An arginine, the only positively charged residue in a largely nonpolar patch of helix and strand, marks the binding site on this DUF1330 domain-containing protein from a SAR86 cluster bacterium. All structures and binding effects described here come from computation, not measurement.

Target sequence: MSDKDKPVYLVANLAVKDLEDFIQRYGAGVMPQLQKAGAEILAAAQPQLLEGNQGINRTVLIRFPNADIANNWYSSEEYQPLKNLRINELTTSGSAVFVEAFDPDAT

Starting minibinder, 87 residues: NEKEKKKKLKAAKKIVKEAKKLFDKGDDDNEEQLKKAKKIIKKNAPKPYSDDEYNVMTWFIKFALAMDPDDPDAVAKLLVKAYFDDN

This is the structural model for those sequences.
């Protein structure tokens, strides 16, 4: 049973078209929103492919304090222009998912 | 003007170079690295900024260097455009 206060991770796998354009137009805008949300960027790099097919060139891992905060940010009016820019212009494909933190002590 | 633009870029290059050296060394945990990087920005910024702005810049630089590790000069130009330019 999930705890309401359990951290939530955003895992984004992206095929970024132009890396500097992405950092400038998306990255610079989203940083203050993530800071206000109390989020923490845990990884943002080219993934090392271990198996399967490679269709992405960047993986981003972000921890949010809980599901409510993560979902409120993702659906927020202030994020939508950046989300649409990322999806429609800055990447050719990708995925973004929320995953709850694993807690081995949870019952 | 051109003199002000050169000053901003020189400051950004110094900041990014020192921050990259700090992050690549990997001696500190994430919180301590961000604290040290914030001090580098405050020391070298072309003008004073608020504490919240320094925090955002710290995150931006670490994010940008993680995304584009082989081109710190490009990251410096992005820092200028995102935060040091007047617009």
């Amino acid at each position: 049973m999930s705890d309401k206060d359990k951290p939530v991770y955003l895992v984004a796998n992206l095929a970024v078209k132009d890396l500097e354009d992405f950092i400038q137009r998306y990255g610079a805008g989203v940083m203050p929103q993530l800071q206000k949300a109390g989020a923490e960027i845990l990884a943002a790099a080219q993934p090392q492919l271990l198996e399967g097919n490679q269709g992405i060139n960047r993986t981003v891992l972000i921890r949010f304090p809980n599901a409510d905060i993560a979902n409120n940010w993702y659906s927020s009016e202030e994020y939508q222009p950046l989300k649409n820019l990322r999806i429609n212009e800055l990447t050719t494909s990708g995925s973004a998912v929320f995953v709850e933190a694993f807690d081995p002590d949870a019952t | 003007n051109e003199k002000e633009k050169k000053k901003k870029l020189k400051a950004a290059k110094k900041i990014v170079k020192e921050a990259k050296k700090l992050f690549d060394k990997g001696d500190d945990d994430n919180e301590e690295q961000l604290k040290k990087a914030k001090k580098i920005i405050k020391k070298n910024a072309p003008k004073p900024y608020s504490d919240d702005e320094y925090n955002v810049m710290t995150w931006f630089i670490k994010f940008a260097l993680a995304m584009d590790p082989d081109d710190p000069d490009a990251v410096a130009k992005l820092l200028v455009k995102a935060y040091f330019d007047d617009n």

The binder's third helix lies across the site. Its W59, F60, F63 and M67 meet target side chains that include I23, M31, I41 and that arginine, R58, while its fourth helix touches target E20 and Q24. Substitutions and positions always refer to the binder, and each trial builds on, and is compared with, the best design so far.

## Trial 1: positions 67 and 78

If M to Y at position 67 and L to E at position 78 are made, binding is likely to be far poorer. The methionine fits among target L19, F22, I23, A44 and R58, and the leucine against E20, I23 and Q24. The variant has no reliable modelled placement, perhaps because the ring is too bulky or the glutamate repels target E20.

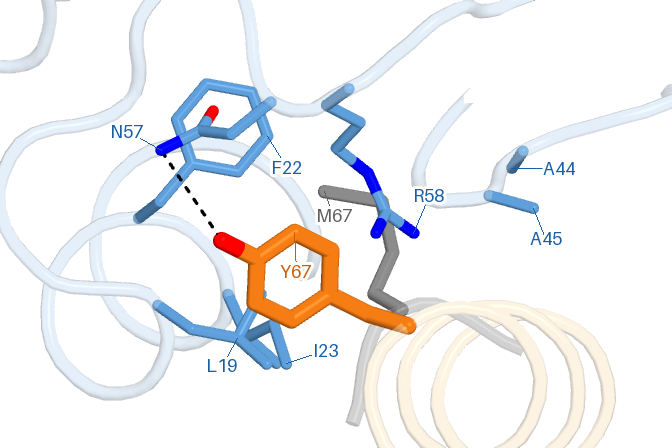
M to Y at position 67 near target F22, I23 and R58, with the old side chain gray, the new one orange and target residues blue. The close-ups each come from a single predicted structure, whose polar contacts are dashed; the discussion ignores those that don't recur across predictions.

## Trial 2: positions 52 and 78

D to E at position 52 with L to P at position 78 is a heavy predicted loser. No dependable complex emerges. The aspartate only grazes target Q35, so suspicion falls on proline, which removes the leucine and may distort the fourth helix.

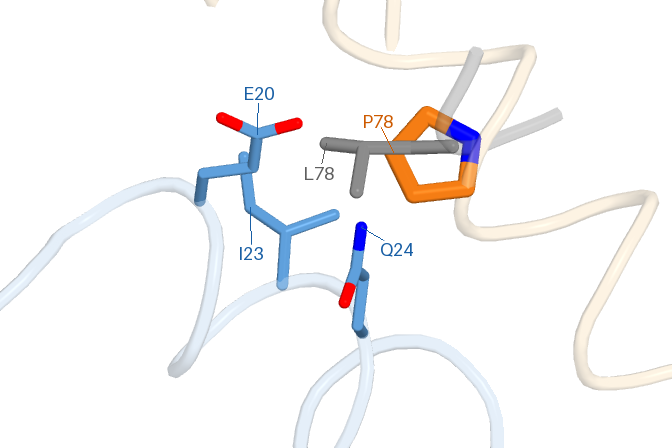
L to P at position 78, with target E20, I23 and Q24.

## Trial 3: positions 60 and 68

Following F to W at position 60 and D to L at position 68, predicted binding is enhanced. Tryptophan adds contacts with target G27 and M31 and a hydrogen bond to the I23 backbone. Leucine, in a loop, removes a negative charge near target E20 and covers L19 and I23. Either could explain the gain, and both are carried forward.

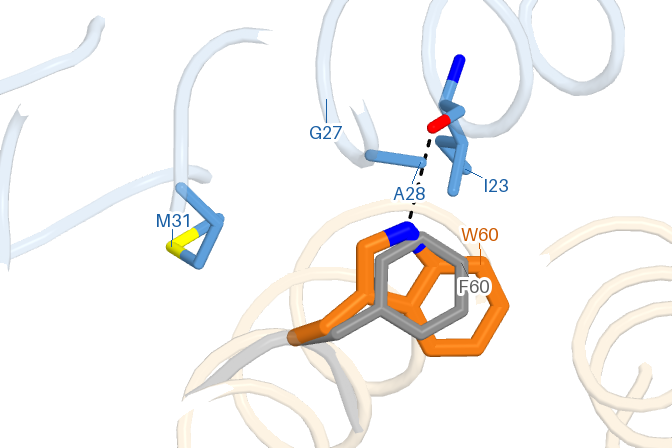
F to W at position 60, with target I23, G27, A28 and M31.

## Trial 4: positions 64 and 66

The binder is altered by A to V at position 64 and A to G at position 66. Its predicted grip is thereby greatly loosened. Valine presses on target I23, but binder W60 loses its hydrogen bond and W59 leaves target M31. Crowding by valine or helix weakening by glycine may be responsible.

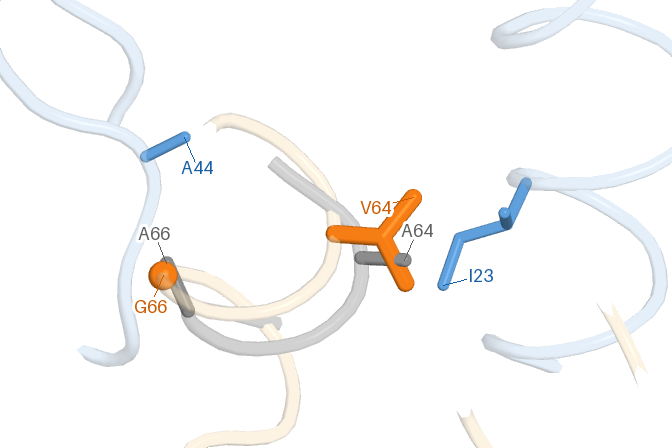
A to V at position 64 and A to G at position 66, with target I23 and A44.

## Trial 5: positions 63 and 67

For the variant with F to I at position 63 and M to I at position 67, predicted affinity falls steeply. Both residues lose target F22; position 63 also loses I23, and position 67 loses A44 while gaining L19. Short, branched side chains seem unable to fill the same space.

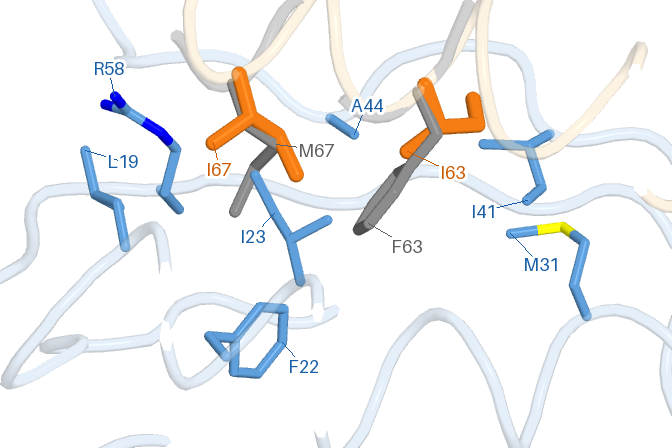
F to I at position 63 and M to I at position 67, with target F22, I23 and A44.

## Trial 6: positions 55 and 63

With N to Y at position 55 and F to Y at position 63, the binder is expected to hold the target less firmly. Y55 rests on target Q35, but Y63 trades target F22 and I41 for G27. Its hydroxyl may suit these nonpolar surroundings poorly.

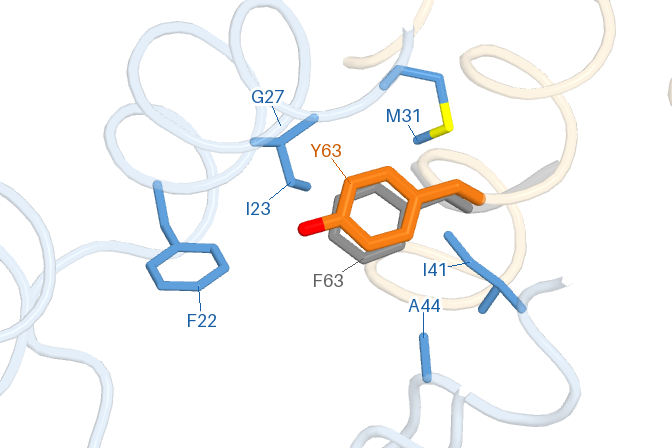
F to Y at position 63, with target F22, G27 and I41.

## Trial 7: positions 56 and 67

If V to F at position 56 and M to K at position 67 are made, binding is likely to be much poorer. The binder cannot be placed with confidence. Phenylalanine may crowd target M31 and P32, where valine fits, and lysine would bring positive charge toward target R58.

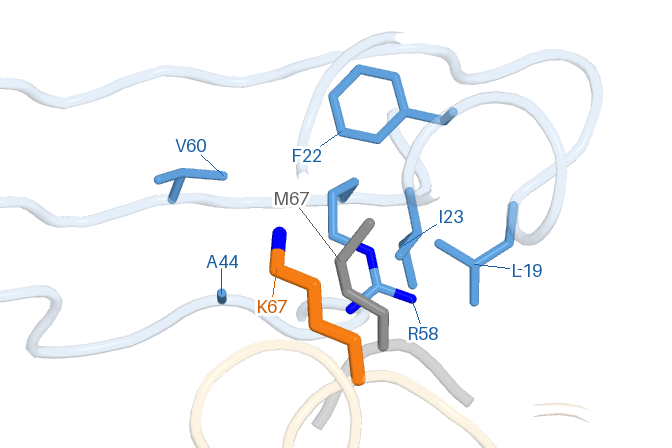
M to K at position 67, with target F22, I23 and R58.

## Trial 8: positions 60 and 63

W to L at position 60 with F to N at position 63 counts as a severe predicted loss. Two rings covering target I23 and M31 give way to smaller side chains, one polar. The lost nonpolar surface probably explains why no trustworthy arrangement is found.

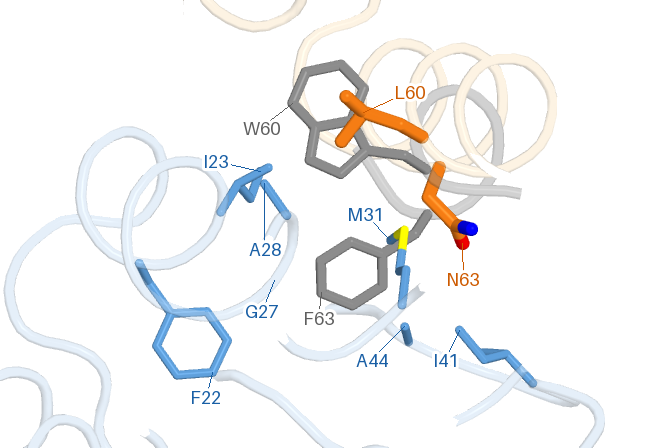
W to L at position 60 and F to N at position 63, with target I23 and M31.

## Trial 9: positions 59 and 63

Following W to Q at position 59 and F to Q at position 63, predicted binding is sharply reduced. Both original rings lie against target M31 and I41, which polar glutamines are presumably ill suited to cover. The binder's placement becomes uncertain.

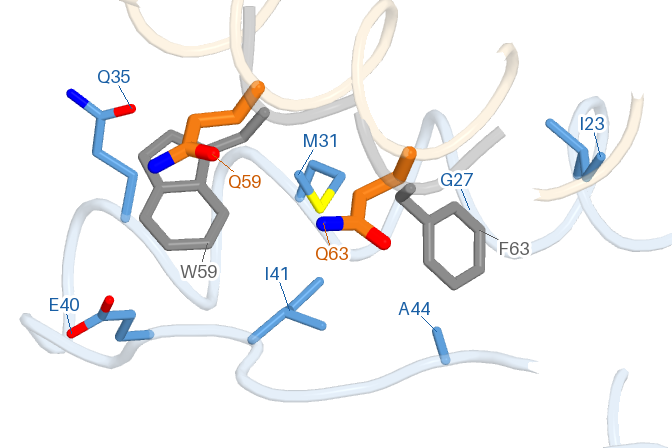
W to Q at position 59 and F to Q at position 63, with target M31 and I41.

## Trial 10: positions 60 and 67

The binder receives W to F at position 60 and M to E at position 67. Its modelled grip loosens drastically. Phenylalanine gives up the hydrogen bond to target I23. Glutamate forms a salt bridge with target R58 but loses F22, and the ion pair may not repay burying a charge beside L19 and I23.

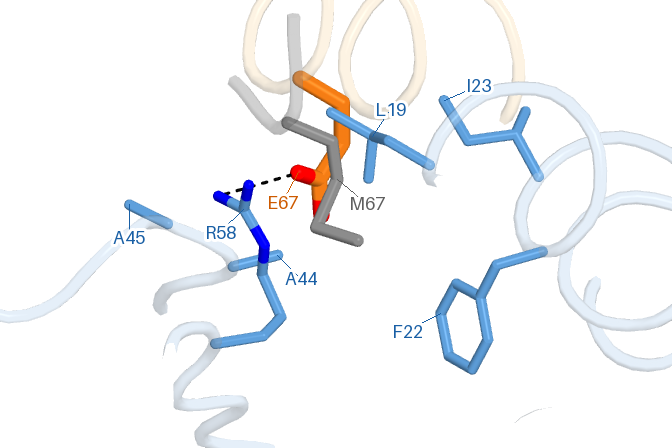
M to E at position 67, with target L19, F22, I23 and R58.

## Trial 11: positions 30 and 56

For the variant with N to F at position 30 and V to T at position 56, predicted affinity falls. Phenylalanine, in the second helix, replaces a hydrogen bond to target E40 with packing. Threonine keeps target P32 but loses M31, possibly because a hydroxyl replaces one of valine's methyl groups.

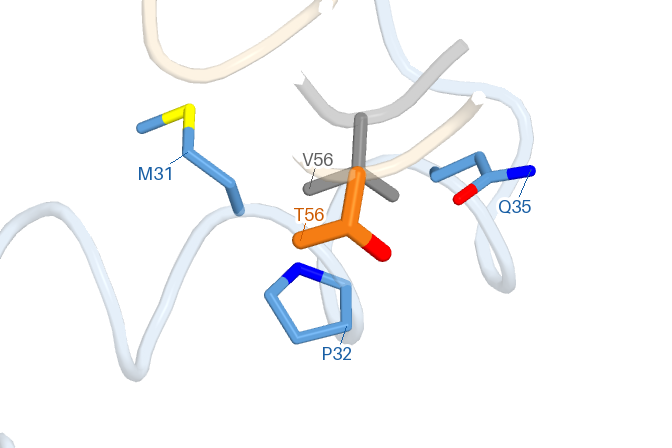
V to T at position 56, with target M31, P32 and Q35.

## Trial 12: positions 52 and 74

With D to E at position 52 and A to V at position 74, the binder is expected to hold the target more firmly. Valine settles against target E20, which alanine only brushes, and binder D71 no longer sits near that like charge. Glutamate just reaches target Q35. The contacts point toward valine without isolating it, and both substitutions are kept.

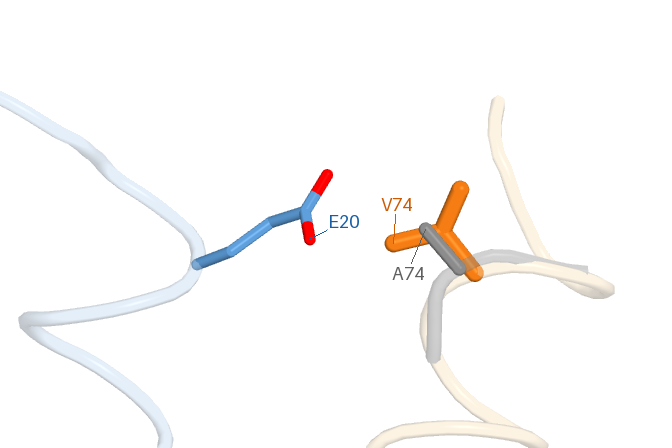
A to V at position 74, with target E20.

## Trial 13: positions 55 and 83

If N to K at position 55 and Y to R at position 83 are made, binding is likely to be far poorer. Before and after, these positions merely skim target Q35 and A28, respectively, so the contacts do not explain the result.

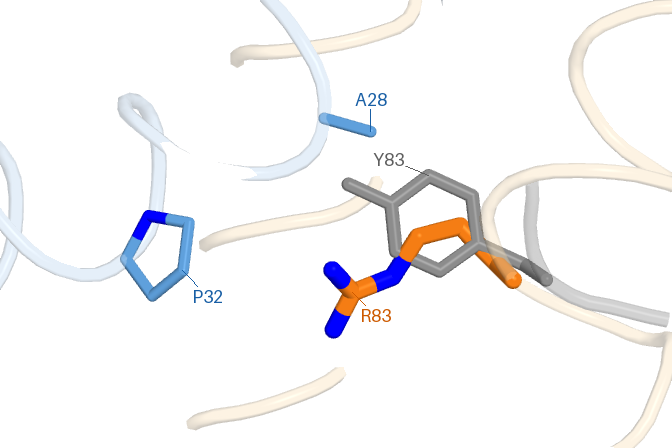
Y to R at position 83, with target A28 and P32.

## Trial 14: positions 56 and 59

V to T at position 56 with W to Y at position 59 is a predicted loser. Threonine keeps target M31 and P32 but lacks the backbone hydrogen bond to Q35 that valine now shows. Tyrosine gains target Q35 and a hydrogen bond to the A39 backbone but loses E40 and I41, perhaps because its ring is smaller.

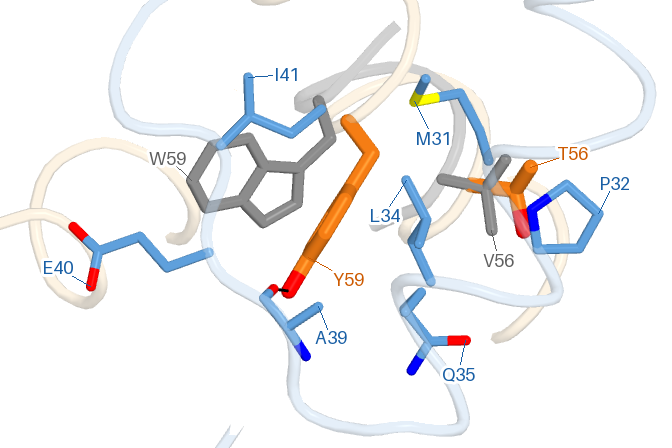
V to T at position 56 and W to Y at position 59, with target M31, Q35, A39 and I41.

## Trial 15: positions 52 and 82

Following E to W at position 52 and A to I at position 82, predicted binding is essentially unaltered. Tryptophan reaches target P32 and isoleucine meets Q24 and A28, but binder V56 and W60 each lose a contact, which may offset these gains. Neither substitution is retained.

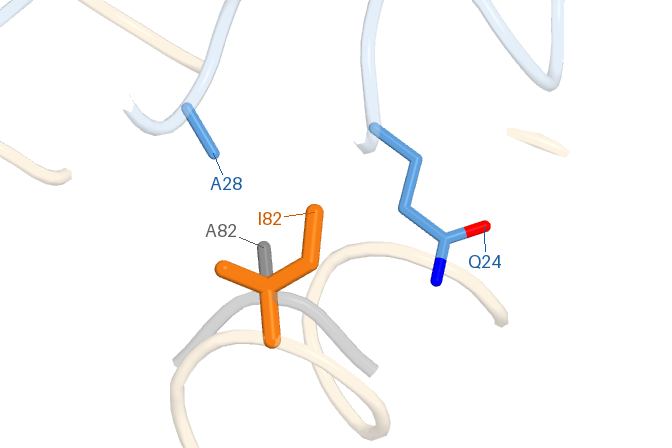
A to I at position 82, with target Q24 and A28.

## Trial 16: positions 55 and 63

The binder is altered by N to K at position 55 and F to I at position 63. Its predicted grip becomes much looser. Isoleucine keeps only target I41, and binder M67 loses its backbone hydrogen bond to target A44. This suggests the ring supports its neighbours, although the lysine also appears in the unfavorable trial 13.

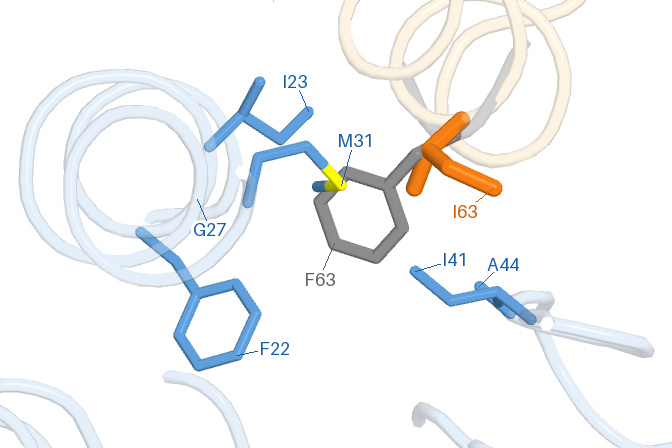
F to I at position 63, with target F22, I23, M31, I41 and A44.

## Trial 17: positions 60 and 66

For the variant with W to F at position 60 and A to M at position 66, predicted affinity rises. Alanine touches only target A44, whereas methionine extends along the strand to I41 and A43. Phenylalanine retains target I23 and A28, so tryptophan's hydrogen bond appears dispensable here. Both substitutions are carried forward.

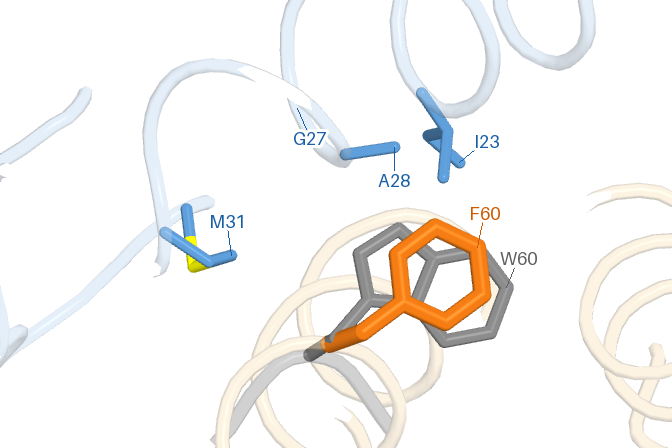
W to F at position 60, with target I23, G27, A28 and M31.

## Trial 18: positions 30 and 41

With N to F at position 30 and I to V at position 41, the binder is expected to hold the target about as firmly. F30 adds target I41 to its contact with E40, while binder position 41 makes no lasting contact. Neither is kept, but this tolerance of F30 hints that threonine caused the loss in trial 11.

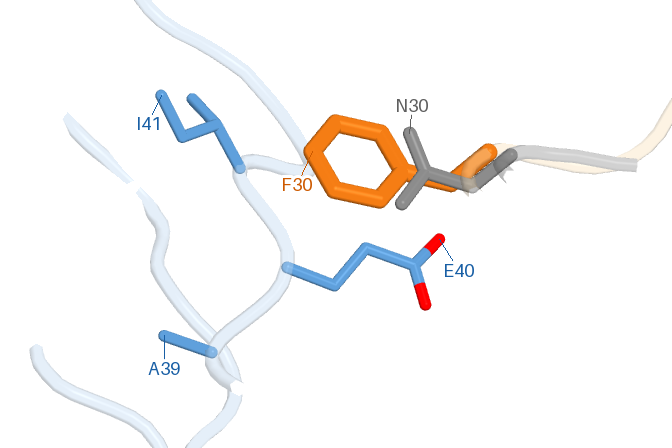
N to F at position 30, with target A39, E40 and I41.

## Trial 19: positions 60 and 63

If F to M at position 60 and F to Y at position 63 are made, binding is likely to be much poorer. Methionine loses target I23 and only grazes A28 and M31. Tyrosine loses target F22, as in trial 6, again suggesting a poor fit for the hydroxyl.

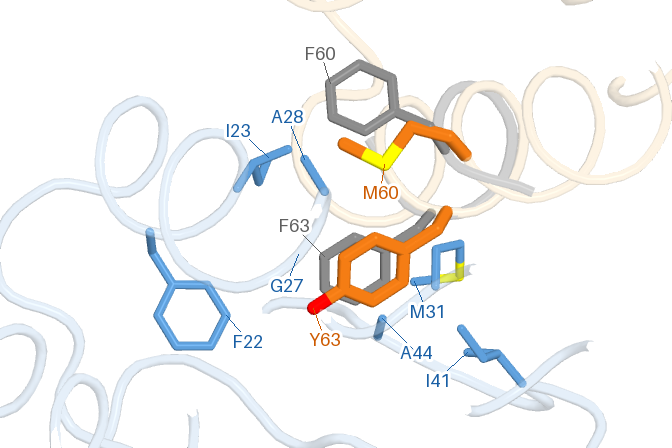
F to M at position 60 and F to Y at position 63, with target F22, I23, A28 and M31.

## What the target wants

The best design comes from trial 17. It carries E52, M66, L68 and V74, with position 60 restored to phenylalanine. Its interface is confidently modelled, and its predicted binding far exceeds that of the start.

Final sequence: NEKEKKKKLKAAKKIVKEAKKLFDKGDDDNEEQLKKAKKIIKKNAPKPYSDEEYNVMTWFIKFALMMLPDDPDVVAKLLVKAYFDDN

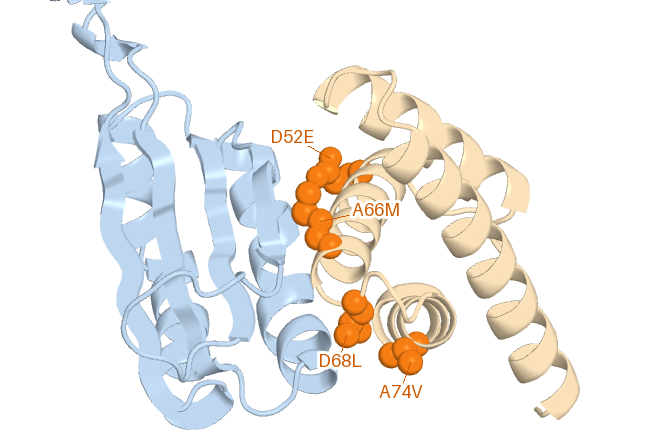
The final complex, with the target pale blue, the binder pale orange and side chains that differ from the start as orange spheres.

Although substitutions were only tested in pairs, the predictions consistently favor a nonpolar third helix. Position 59 suits tryptophan over target M31 and I41, position 60 phenylalanine or tryptophan against I23 and A28, and position 63 phenylalanine among F22, M31, I41 and A44. Position 67 suits methionine, which reaches target F22 while its backbone hydrogen bonds to A44 and R58.

Around this core, the predictions favor binder V56 on target P32, binder M66 along the target strand, binder L68 on target L19 and I23, and binder V74 and L78 against target E20. They disfavor smaller or more polar replacements for the core rings, glycine or proline in the contacting helices, acidic residues near target E20, and charge at position 67, even one that pairs with target R58.